# Tuning a nanobody against a PIN-family toxin

The target is a putative PIN-family toxin from a Kosmotogaceae toxin-antitoxin system: MRIVLDTNVLVSALINPYGKPAAVLNAILSRFVVPCYDARIIDEYERVLRRPRFQFSNDDIRSLLDFFLREGSFGSPEPVSIKLPDLSDLPFVEVARASGAPIVTGNAKHFPENLARVMSPAMLVDVIHKRY

The starting binder is a nanobody of 121 residues: QVQLQESGGGLVQAGGSLRLSCAASRSLSRRYVMNWYRQPPGMQRELVATISLDGSAIYADSVKGRFTISRDRARNTVYLQMNSLKPEDTGVYYCNAVGFGGGGSGLKEYWGQGTQVTVSS

A model of the two together, with the target as the first chain:
């Protein structure tokens, strides 16, 4: 199953190992779920995860992103001529449209549903348990 | 460094049962996901089942309803109960663990050496 993972879900997964965001990350680590990305998305993951307030270790960040690069699906999306509430969300919409994968986010209001499928971490966990 | 060791493989008739065990040489952190993979003859390795930290389990469609993954935290051991075995279940079964090692040591992945399961018709 392929997904486009919102950066905030990844951050939440690393902060709280028992929440629904962590369950999504665990499904990725078990290779049940394949993260789709492009260079802009990977750059955002690294930039956000390295923010000093999170106190994540360099080795944890590097090894996690190396896993995504090795096991994930690189996309080459076509540009989408749309207006979004936050322009930084455009890469996620473009990769989701190119891959056909849903965007997994705790903040569905940022993503117009007519452009891509949107799922919460809890919804994805429910789908994984029903399907597997 | 962690070592994983599988046991319980063997030859069994179709319709029979086996229980595989995967023992870890050290207590794994709460952040490790434990998996069973299998490699059928002449095929690529495929995921069979996973058990998360909270005990929730996920199964491949081909084994759902027949296989059960479980975890004994006190013994650092993961089990795969395989019921109603079919010839297509034949292969080498591998235990796998993935998680953060703790203390900022990064993401770690460990594989066992595998145990052979052969299901005769």
């Amino acid at each position: 199953m392929r997904i486009v993972l919102d950066t905030n879900v990844l951050v939440s997964a690393l902060i709280n190992p028992y929440g629904k965001p962590a369950a999504v990350l665990n499904a990725i680590l078990s290779r049940f779920v394949v993260p789709c990305y492009d260079a802009r998305i990977i750059d955002e993951y690294e930039r956000v995860l390295r923010r000093p307030r999170f106190q994540f270790s360099n080795d944890d960040i590097r090894s996690l992103l190396d896993f995504f690069l090795r096991e994930g699906s690189f996309g080459s999306p076509e540009p989408v001529s749309i207006k979004l509430p936050d322009l930084s969300d455009l890469p996620f919409v473009e990769v989701a449209r190119a891959s056909g994968a849903p965007i997994v986010t705790g903040n569905a209001k940022h993503f117009p549903e007519n452009l891509a499928r949107v799922m919460s971490p809890a919804m994805l966990v429910d789908v994984i348990h029903k399907r597997y | 460094q962690v070592q994983l060791q599988e046991s319980g493989g063997g030859l069994v008739q179709a319709g029979g049962s086996l229980r595989l065990s995967c023992a870890a040489s050290r207590s794994l952190s709460r952040r490790y996901v434990m998996n069973w993979y299998r490699q059928p003859p002449g095929m690529q390795r495929e995921l069979v089942a996973t058990i998360s930290l909270d005990g929730s389990a996920i199964y491949a469609d081909s084994v759902k309803g027949r296989f059960t993954i479980s975890r004994d935290r006190a013994r650092n051991t993961v089990y795969l109960q395989m019921n109603s075995l079919k010839p297509e279940d034949t292969g080498v079964y591998y235990c796998n663990a993935v998680g953060f090692g703790g203390g900022g040591s990064g993401l770690k992945e460990y594989w066992g050496q595998g145990t052979q399961v052969t299901v005769s018709s």

Residues are numbered sequentially along each chain, not by an antibody scheme. The site is largely helical. The binder's CDR1 loop meets target Pro17, Tyr18, Asn26 and Ser30, while CDR2 and the nearby framework cover target Phe32 and residues from Ile128 to Tyr132. CDR3 lies against target Leu14, Leu29, Leu64 and Phe67, beside the acidic Asp60.

All structures here are computer models, and all binding outcomes are predictions drawn from them, not measurements. Each mutant is built on the working design, the best one so far.

## 1. F100R/G106R

Q: Is F100R/G106R predicted to make the nanobody a weaker binder?

A: Yes, far weaker. In the starting design, binder Phe100 rests against target Leu14, Asp60 and Leu64, and the backbone of binder Gly106 hydrogen-bonds to that aspartate. The mutant has no reliable placement, so any attraction to the acid is presumably outweighed by crowding or buried charge.

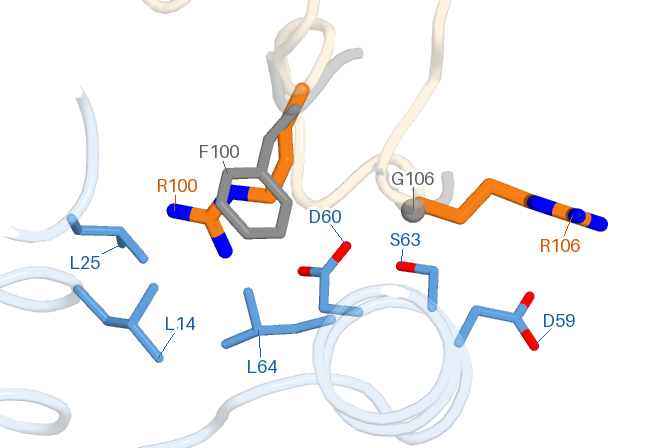
F100R/G106R near target Leu14, Asp60 and Leu64, with old side chains gray, new ones orange and target residues blue. Each close-up shows one of several predicted models, with close polar atoms joined by dashes; only those that persist from model to model count as bonds in the text.

## 2. N35F/F100Y

Q: What is N35F/F100Y likely to do to binding?

A: It is predicted to diminish it greatly, leaving no dependable model of the complex. Phenylalanine cannot replace the hydrogen bond from binder Asn35 to target Ser30, and binder Tyr100 would bring a hydroxyl toward the target's leucines. Either could be responsible.

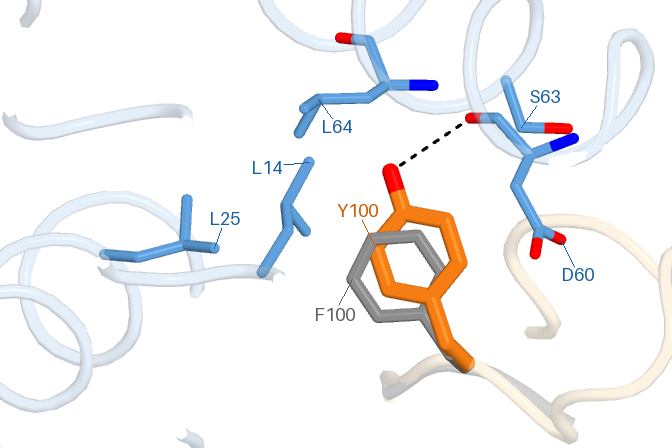
F100Y beside target Leu14, Leu25, Asp60 and Leu64.

## 3. N35F/L107S

Q: Does N35F/L107S improve predicted binding?

A: No, it makes it much worse, and the binder's position becomes uncertain. Binder Leu107 normally nestles against target Leu29, Ser63 and Phe67. Small, polar serine probably covers this mostly oily patch poorly, though N35F may share the blame.

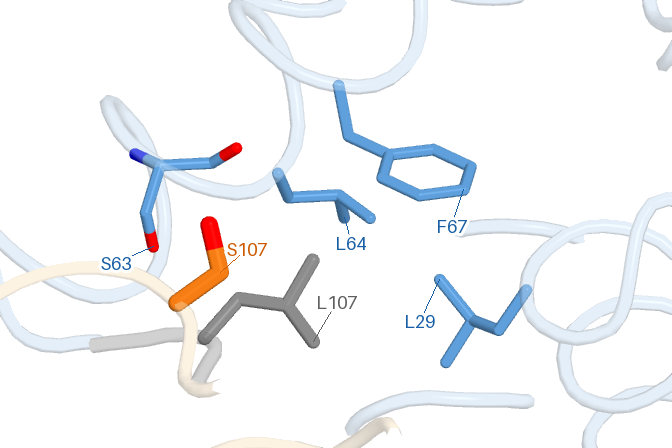
L107S, overlaid on the earlier design's pose, with target Leu29, Ser63 and Phe67.

## 4. V33T/A57G/F100Y/L107P

Q: Is V33T/A57G/F100Y/L107P expected to weaken binding?

A: Yes, severely, and no convincing complex emerges. The backbone of binder Leu107 hydrogen-bonds to target Ser63, and proline both lacks an amide hydrogen and constrains the loop. That is a plausible cause, but the other substitutions cannot be excluded.

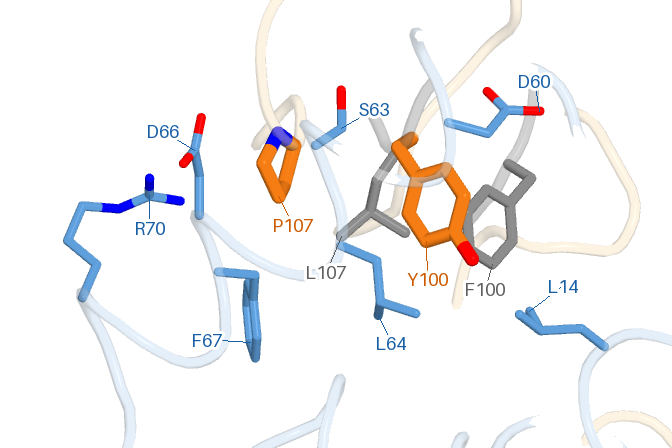
F100Y/L107P among target Leu14, Ser63, Leu64 and Phe67.

## 5. S52L/F100W

Q: What is S52L/F100W likely to do to binding?

A: Next to nothing, the prediction says. Binder Trp100 meets target Leu14, Asp60 and Leu64 as phenylalanine did, suggesting room for a larger ring. Binder Leu52, like serine, only grazes target Asn26, although binder Leu53 now leans on it. The starting design remains the working design.

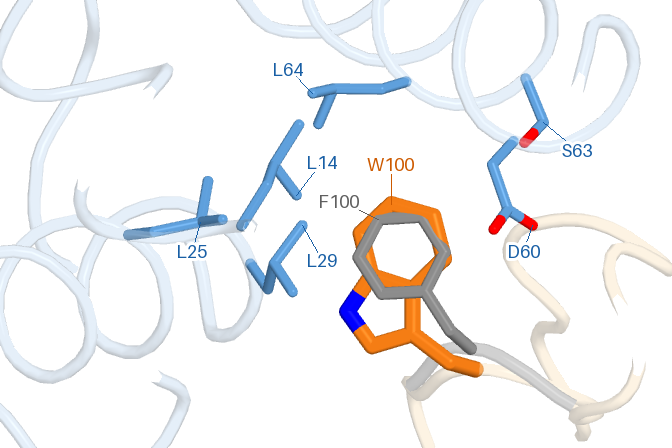
F100W with target Leu14, Leu29, Asp60 and Leu64.

## 6. S52D/I58L

Q: Does S52D/I58L improve predicted binding?

A: Yes, and this becomes the working design. Binder Asp52 presses against target Asn26 and hydrogen-bonds to it, a natural pairing of carboxylate and amide. Binder Leu58 keeps isoleucine's contacts with target Phe32, Ile128, His129 and Tyr132, while binder Arg30 loses its hydrogen bond to target Tyr18. The new bond may explain the gain, but neither substitution is tested alone.

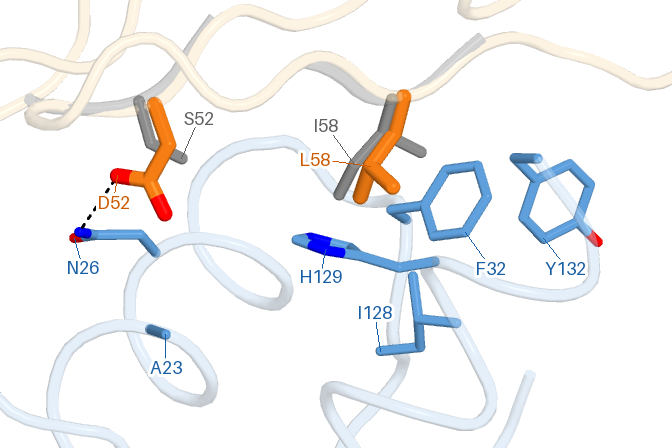
S52D/I58L with target Asn26, Phe32, Ile128, His129 and Tyr132.

## 7. N35G/T50L/S56R/L107M

Q: Is N35G/T50L/S56R/L107M predicted to make a weaker binder?

A: Yes, a much weaker one. Binder positions 35 and 50 lose their hydrogen bonds to target Ser30, and binder Arg56 puts positive charge near target Lys20. Hydrogen bonds to target Asn26 and Arg31 also disappear. Binder Met107 keeps most of leucine's contacts, so the polar changes seem the likelier cause.

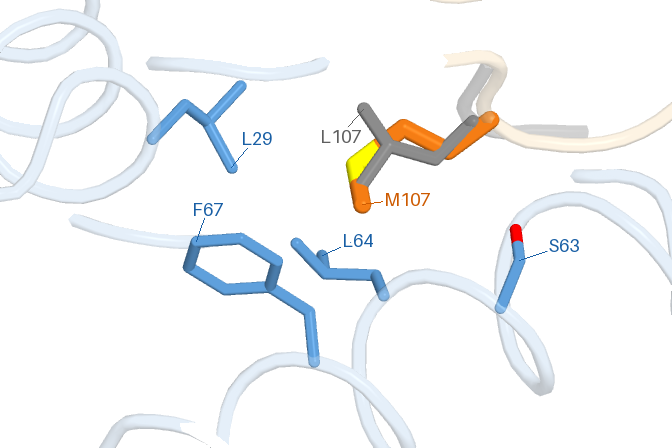
L107M beside target Leu29, Ser63 and Phe67.

## 8. D52S/S105A

Q: What is D52S/S105A likely to do to binding?

A: It is expected to diminish it. Restoring binder Ser52 gives up the hydrogen bond and close fit with target Asn26. Binder Ala105 stays at the fringe, though neighbouring Gly104 loses its backbone bond to target Ser57. This supports a role for aspartate at 52 without proving it.

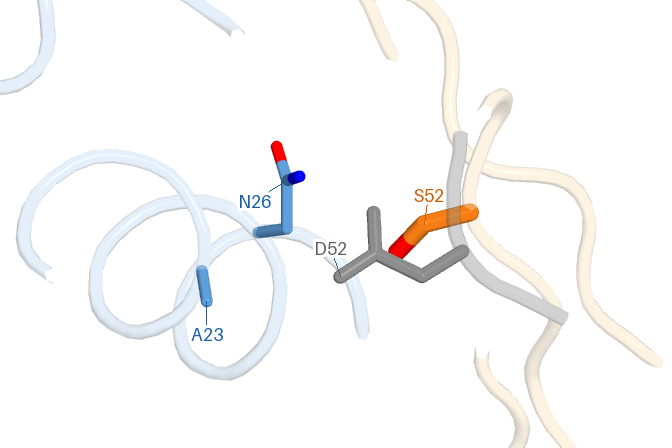
D52S near target Ala23 and Asn26.

## 9. R30P/L53H/D54E/G101A

Q: Does R30P/L53H/D54E/G101A improve predicted binding?

A: Yes, and all four substitutions are carried forward. Binder Pro30 and His53 set their rings against target Tyr18, which binder Arg30 had only been brushing. Binder Glu54 skims that tyrosine, and binder Ala101 makes no lasting contact.

Binder Arg31 also gains hydrogen bonds to the backbone of target Ala13 and Leu14. Together these gains apparently outweigh hydrogen bonds lost at target Asn26 and Ser30.

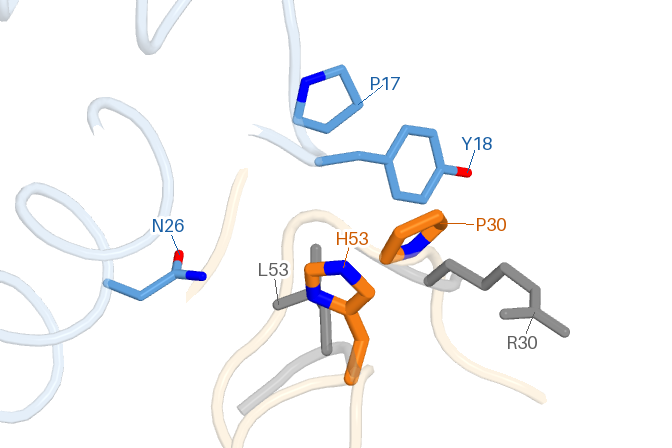
R30P/L53H with target Pro17, Tyr18 and Asn26.

## 10. A57V/L58Y

Q: Is A57V/L58Y expected to weaken binding?

A: Yes. Binder Tyr58 still meets target Phe32, Ile128 and His129 but misses Tyr132, and binder Ser56 loses a hydrogen bond to target His129. Binder Val57 is as peripheral as alanine, so the larger tyrosine may simply fit less well than leucine.

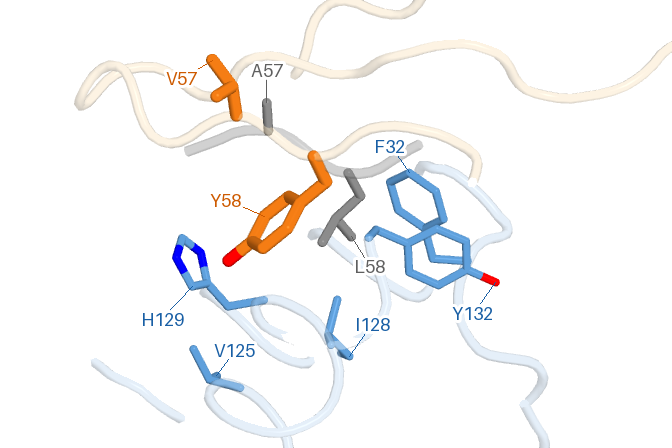
A57V/L58Y beside target Phe32, Ile128, His129 and Tyr132.

## 11. G104A/G106D

Q: What is G104A/G106D likely to do to binding?

A: It is predicted to reduce it. The binder glycines made backbone hydrogen bonds to target Ser57 and Asp60, and these are lost. Binder Ala104 finds target Phe56 instead, while binder Asp106 sits against target Asp60, where like charges probably repel.

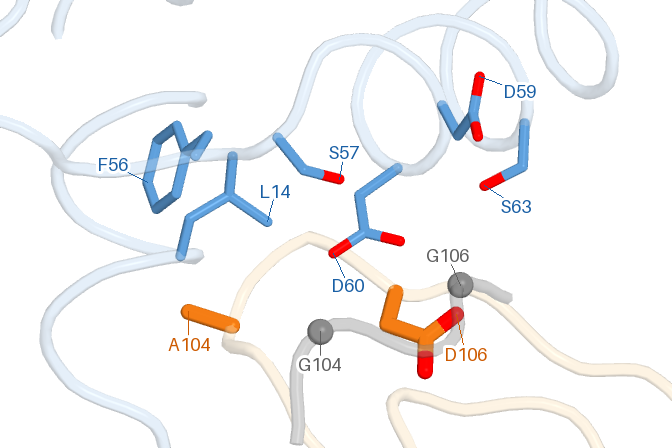
G104A/G106D with target Phe56, Ser57 and Asp60.

## 12. T50Q/D52Y/G106A/E109W

Q: Does T50Q/D52Y/G106A/E109W improve predicted binding?

A: No, it makes it far worse, and the mutant cannot be placed with confidence. Tryptophan cannot keep the salt bridge from binder Glu109 to target Arg31. Larger side chains at binder positions 50 and 52 may also crowd target Ser30 and Asn26.

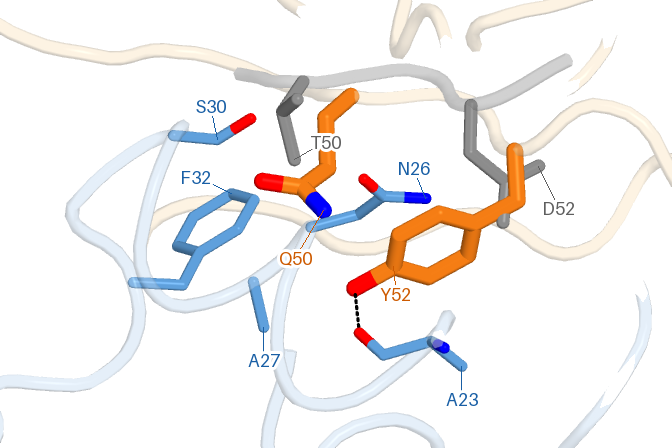
T50Q/D52Y near target Asn26, Ser30 and Phe32.

## 13. H53W/G106N

Q: Is H53W/G106N predicted to make a weaker binder?

A: Yes. Binder Trp53 hardly reaches target Tyr18, where histidine sat closely, and binder Lys64 loses its bond to the backbone of target Arg131. Binder Asn106 preserves the backbone bond to target Asp60 and adds contact with target Asp59 and Ser63, so the contacts point tentatively to H53W.

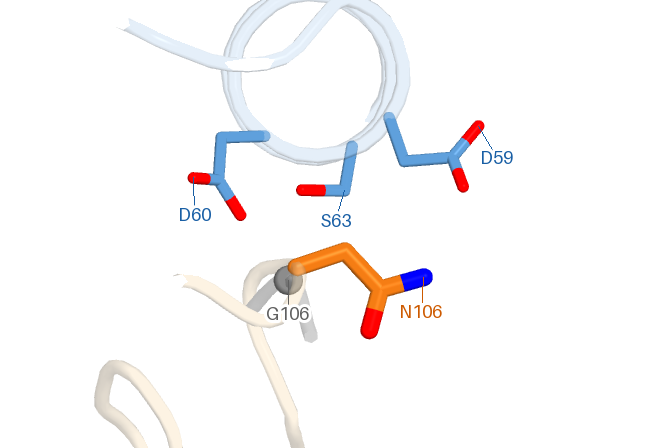
G106N beside target Asp59, Asp60 and Ser63.

## 14. R31K/E54W/V98S/G106A

Q: What is R31K/E54W/V98S/G106A likely to do to binding?

A: It is expected to diminish it sharply, with no trustworthy bound arrangement. Lysine may be unable to span the backbone of target Ala13 and Leu14 as the forked tip of binder Arg31 does. Serine would also forfeit the nonpolar contact of binder Val98 with target Leu29.

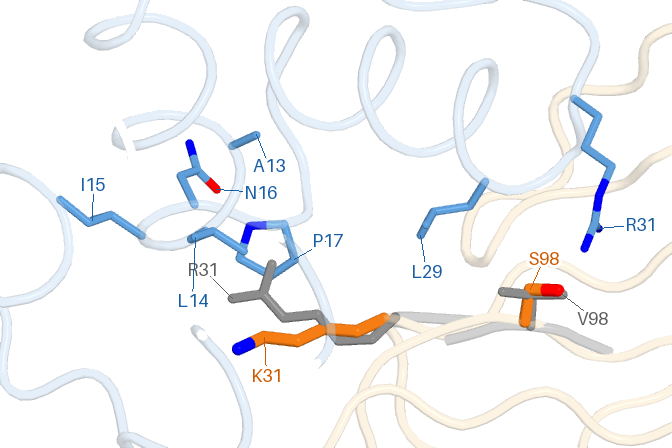
R31K/V98S with target Ala13, Leu14, Pro17 and Leu29.

## 15. F100L/S105R

Q: Does F100L/S105R improve predicted binding?

A: Yes, and both substitutions join the working design. The contacts do not explain why. Binder Leu100 stays against target Asp60 but gives up packing with target Leu14 and Leu64, and binder His53 eases off target Tyr18. Binder Arg105, like serine, only skirts target Asp59 and Asp60, though its charge might attract them from a distance.

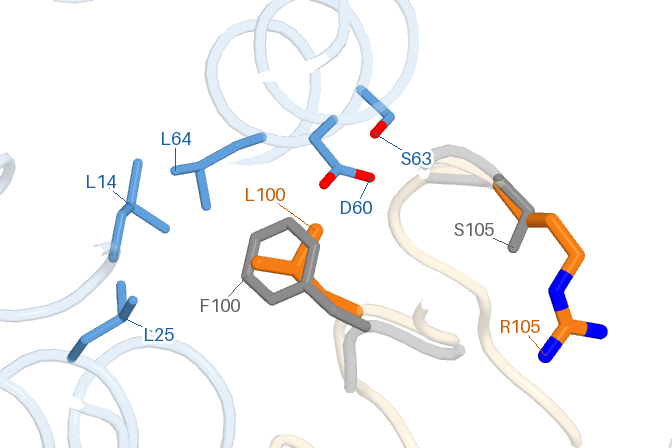
F100L/S105R with target Leu14, Asp60 and Leu64.

## 16. A57T/L58H/G104A/L107D

Q: Is A57T/L58H/G104A/L107D expected to weaken binding?

A: Yes, greatly, and the modelled complex is unreliable. Binder Asp107 would push a charge against target Leu29 and Phe67, while binder His58 would bring a polar ring to target Phe32 and Ile128. Both changes plausibly spoil hydrophobic packing.

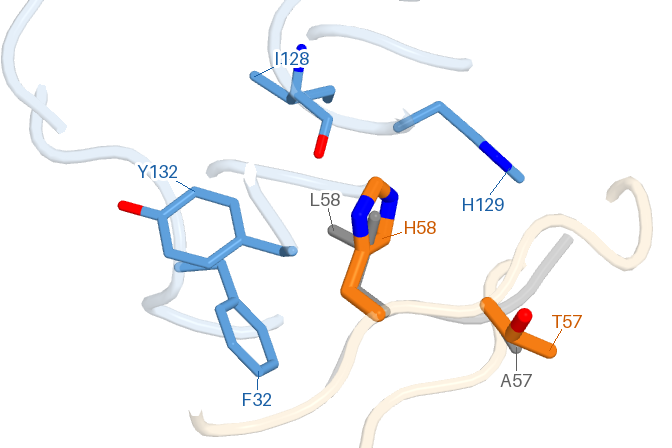
A57T/L58H, overlaid on the earlier design's pose, with target Phe32, Ile128, His129 and Tyr132.

## 17. V33Q/L100N

Q: What is V33Q/L100N likely to do to binding?

A: It is predicted to lower it a great deal. Binder Val33 fits against target Asn26, Leu29 and Ser30, whereas glutamine holds only Asn26. Binder Asn100 scarcely reaches target Leu14 and Asp60. Hydrogen bonds regained at target Ser30 apparently cannot repay the lost packing, and the working design stands.

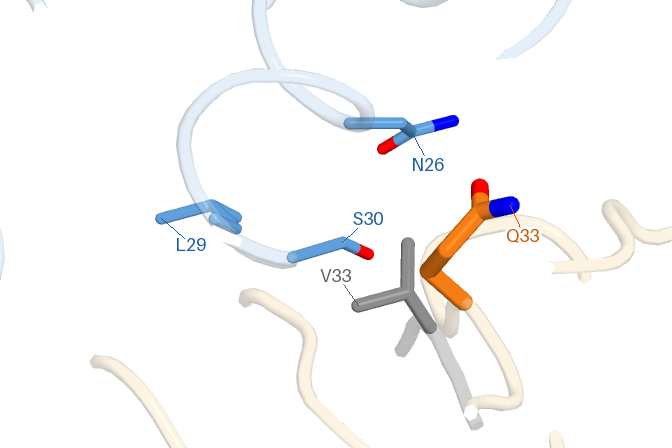
V33Q beside target Asn26, Leu29 and Ser30.

## The final design

The best design is mutant 15, which carries R30P/S52D/L53H/D54E/I58L/F100L/G101A/S105R and is predicted to bind far better than the start.

Its sequence is: QVQLQESGGGLVQAGGSLRLSCAASRSLSPRYVMNWYRQPPGMQRELVATIDHEGSALYADSVKGRFTISRDRARNTVYLQMNSLKPEDTGVYYCNAVGLAGGGRGLKEYWGQGTQVTVSS

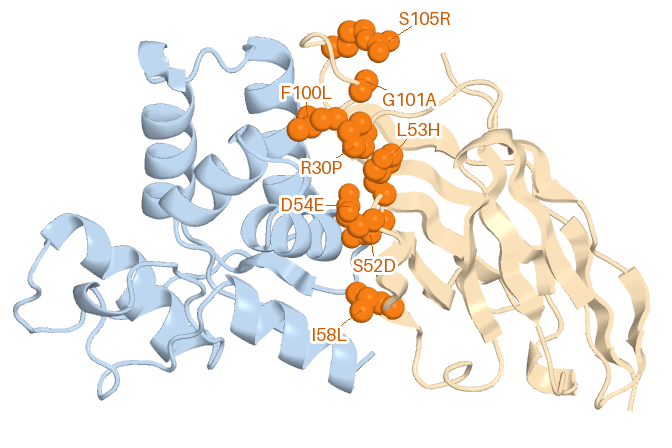
The final complex, with the target pale blue, the binder pale orange and side chains that differ from the start as orange spheres.

## What this target wants

The predictions favor aliphatic side chains at the core: binder Val33, Val98 and Leu107 around target Leu29, and binder Leu47 and Leu58 on target Phe32. Binder position 100 accommodates leucine, phenylalanine or tryptophan.

Around that core, they favor binder Arg31 bonding to the target backbone, binder Pro30 on target Tyr18, binder Asp52 beside target Asn26, and binder Tyr37 and Glu109 holding target Arg31. Binder Asp61 and Lys64 secure the target's C-terminal end. Glycines at binder positions 104 and 106 offer backbone hydrogen bonds, and arginine is acceptable between them.

Because the substitutions come in groups, individual lessons remain inferences. Still, the predictions argue against polar or charged residues at the binder's hydrophobic positions, against replacing binder Asn35 or those glycines, and against placing like charges near target Asp60 or Lys20.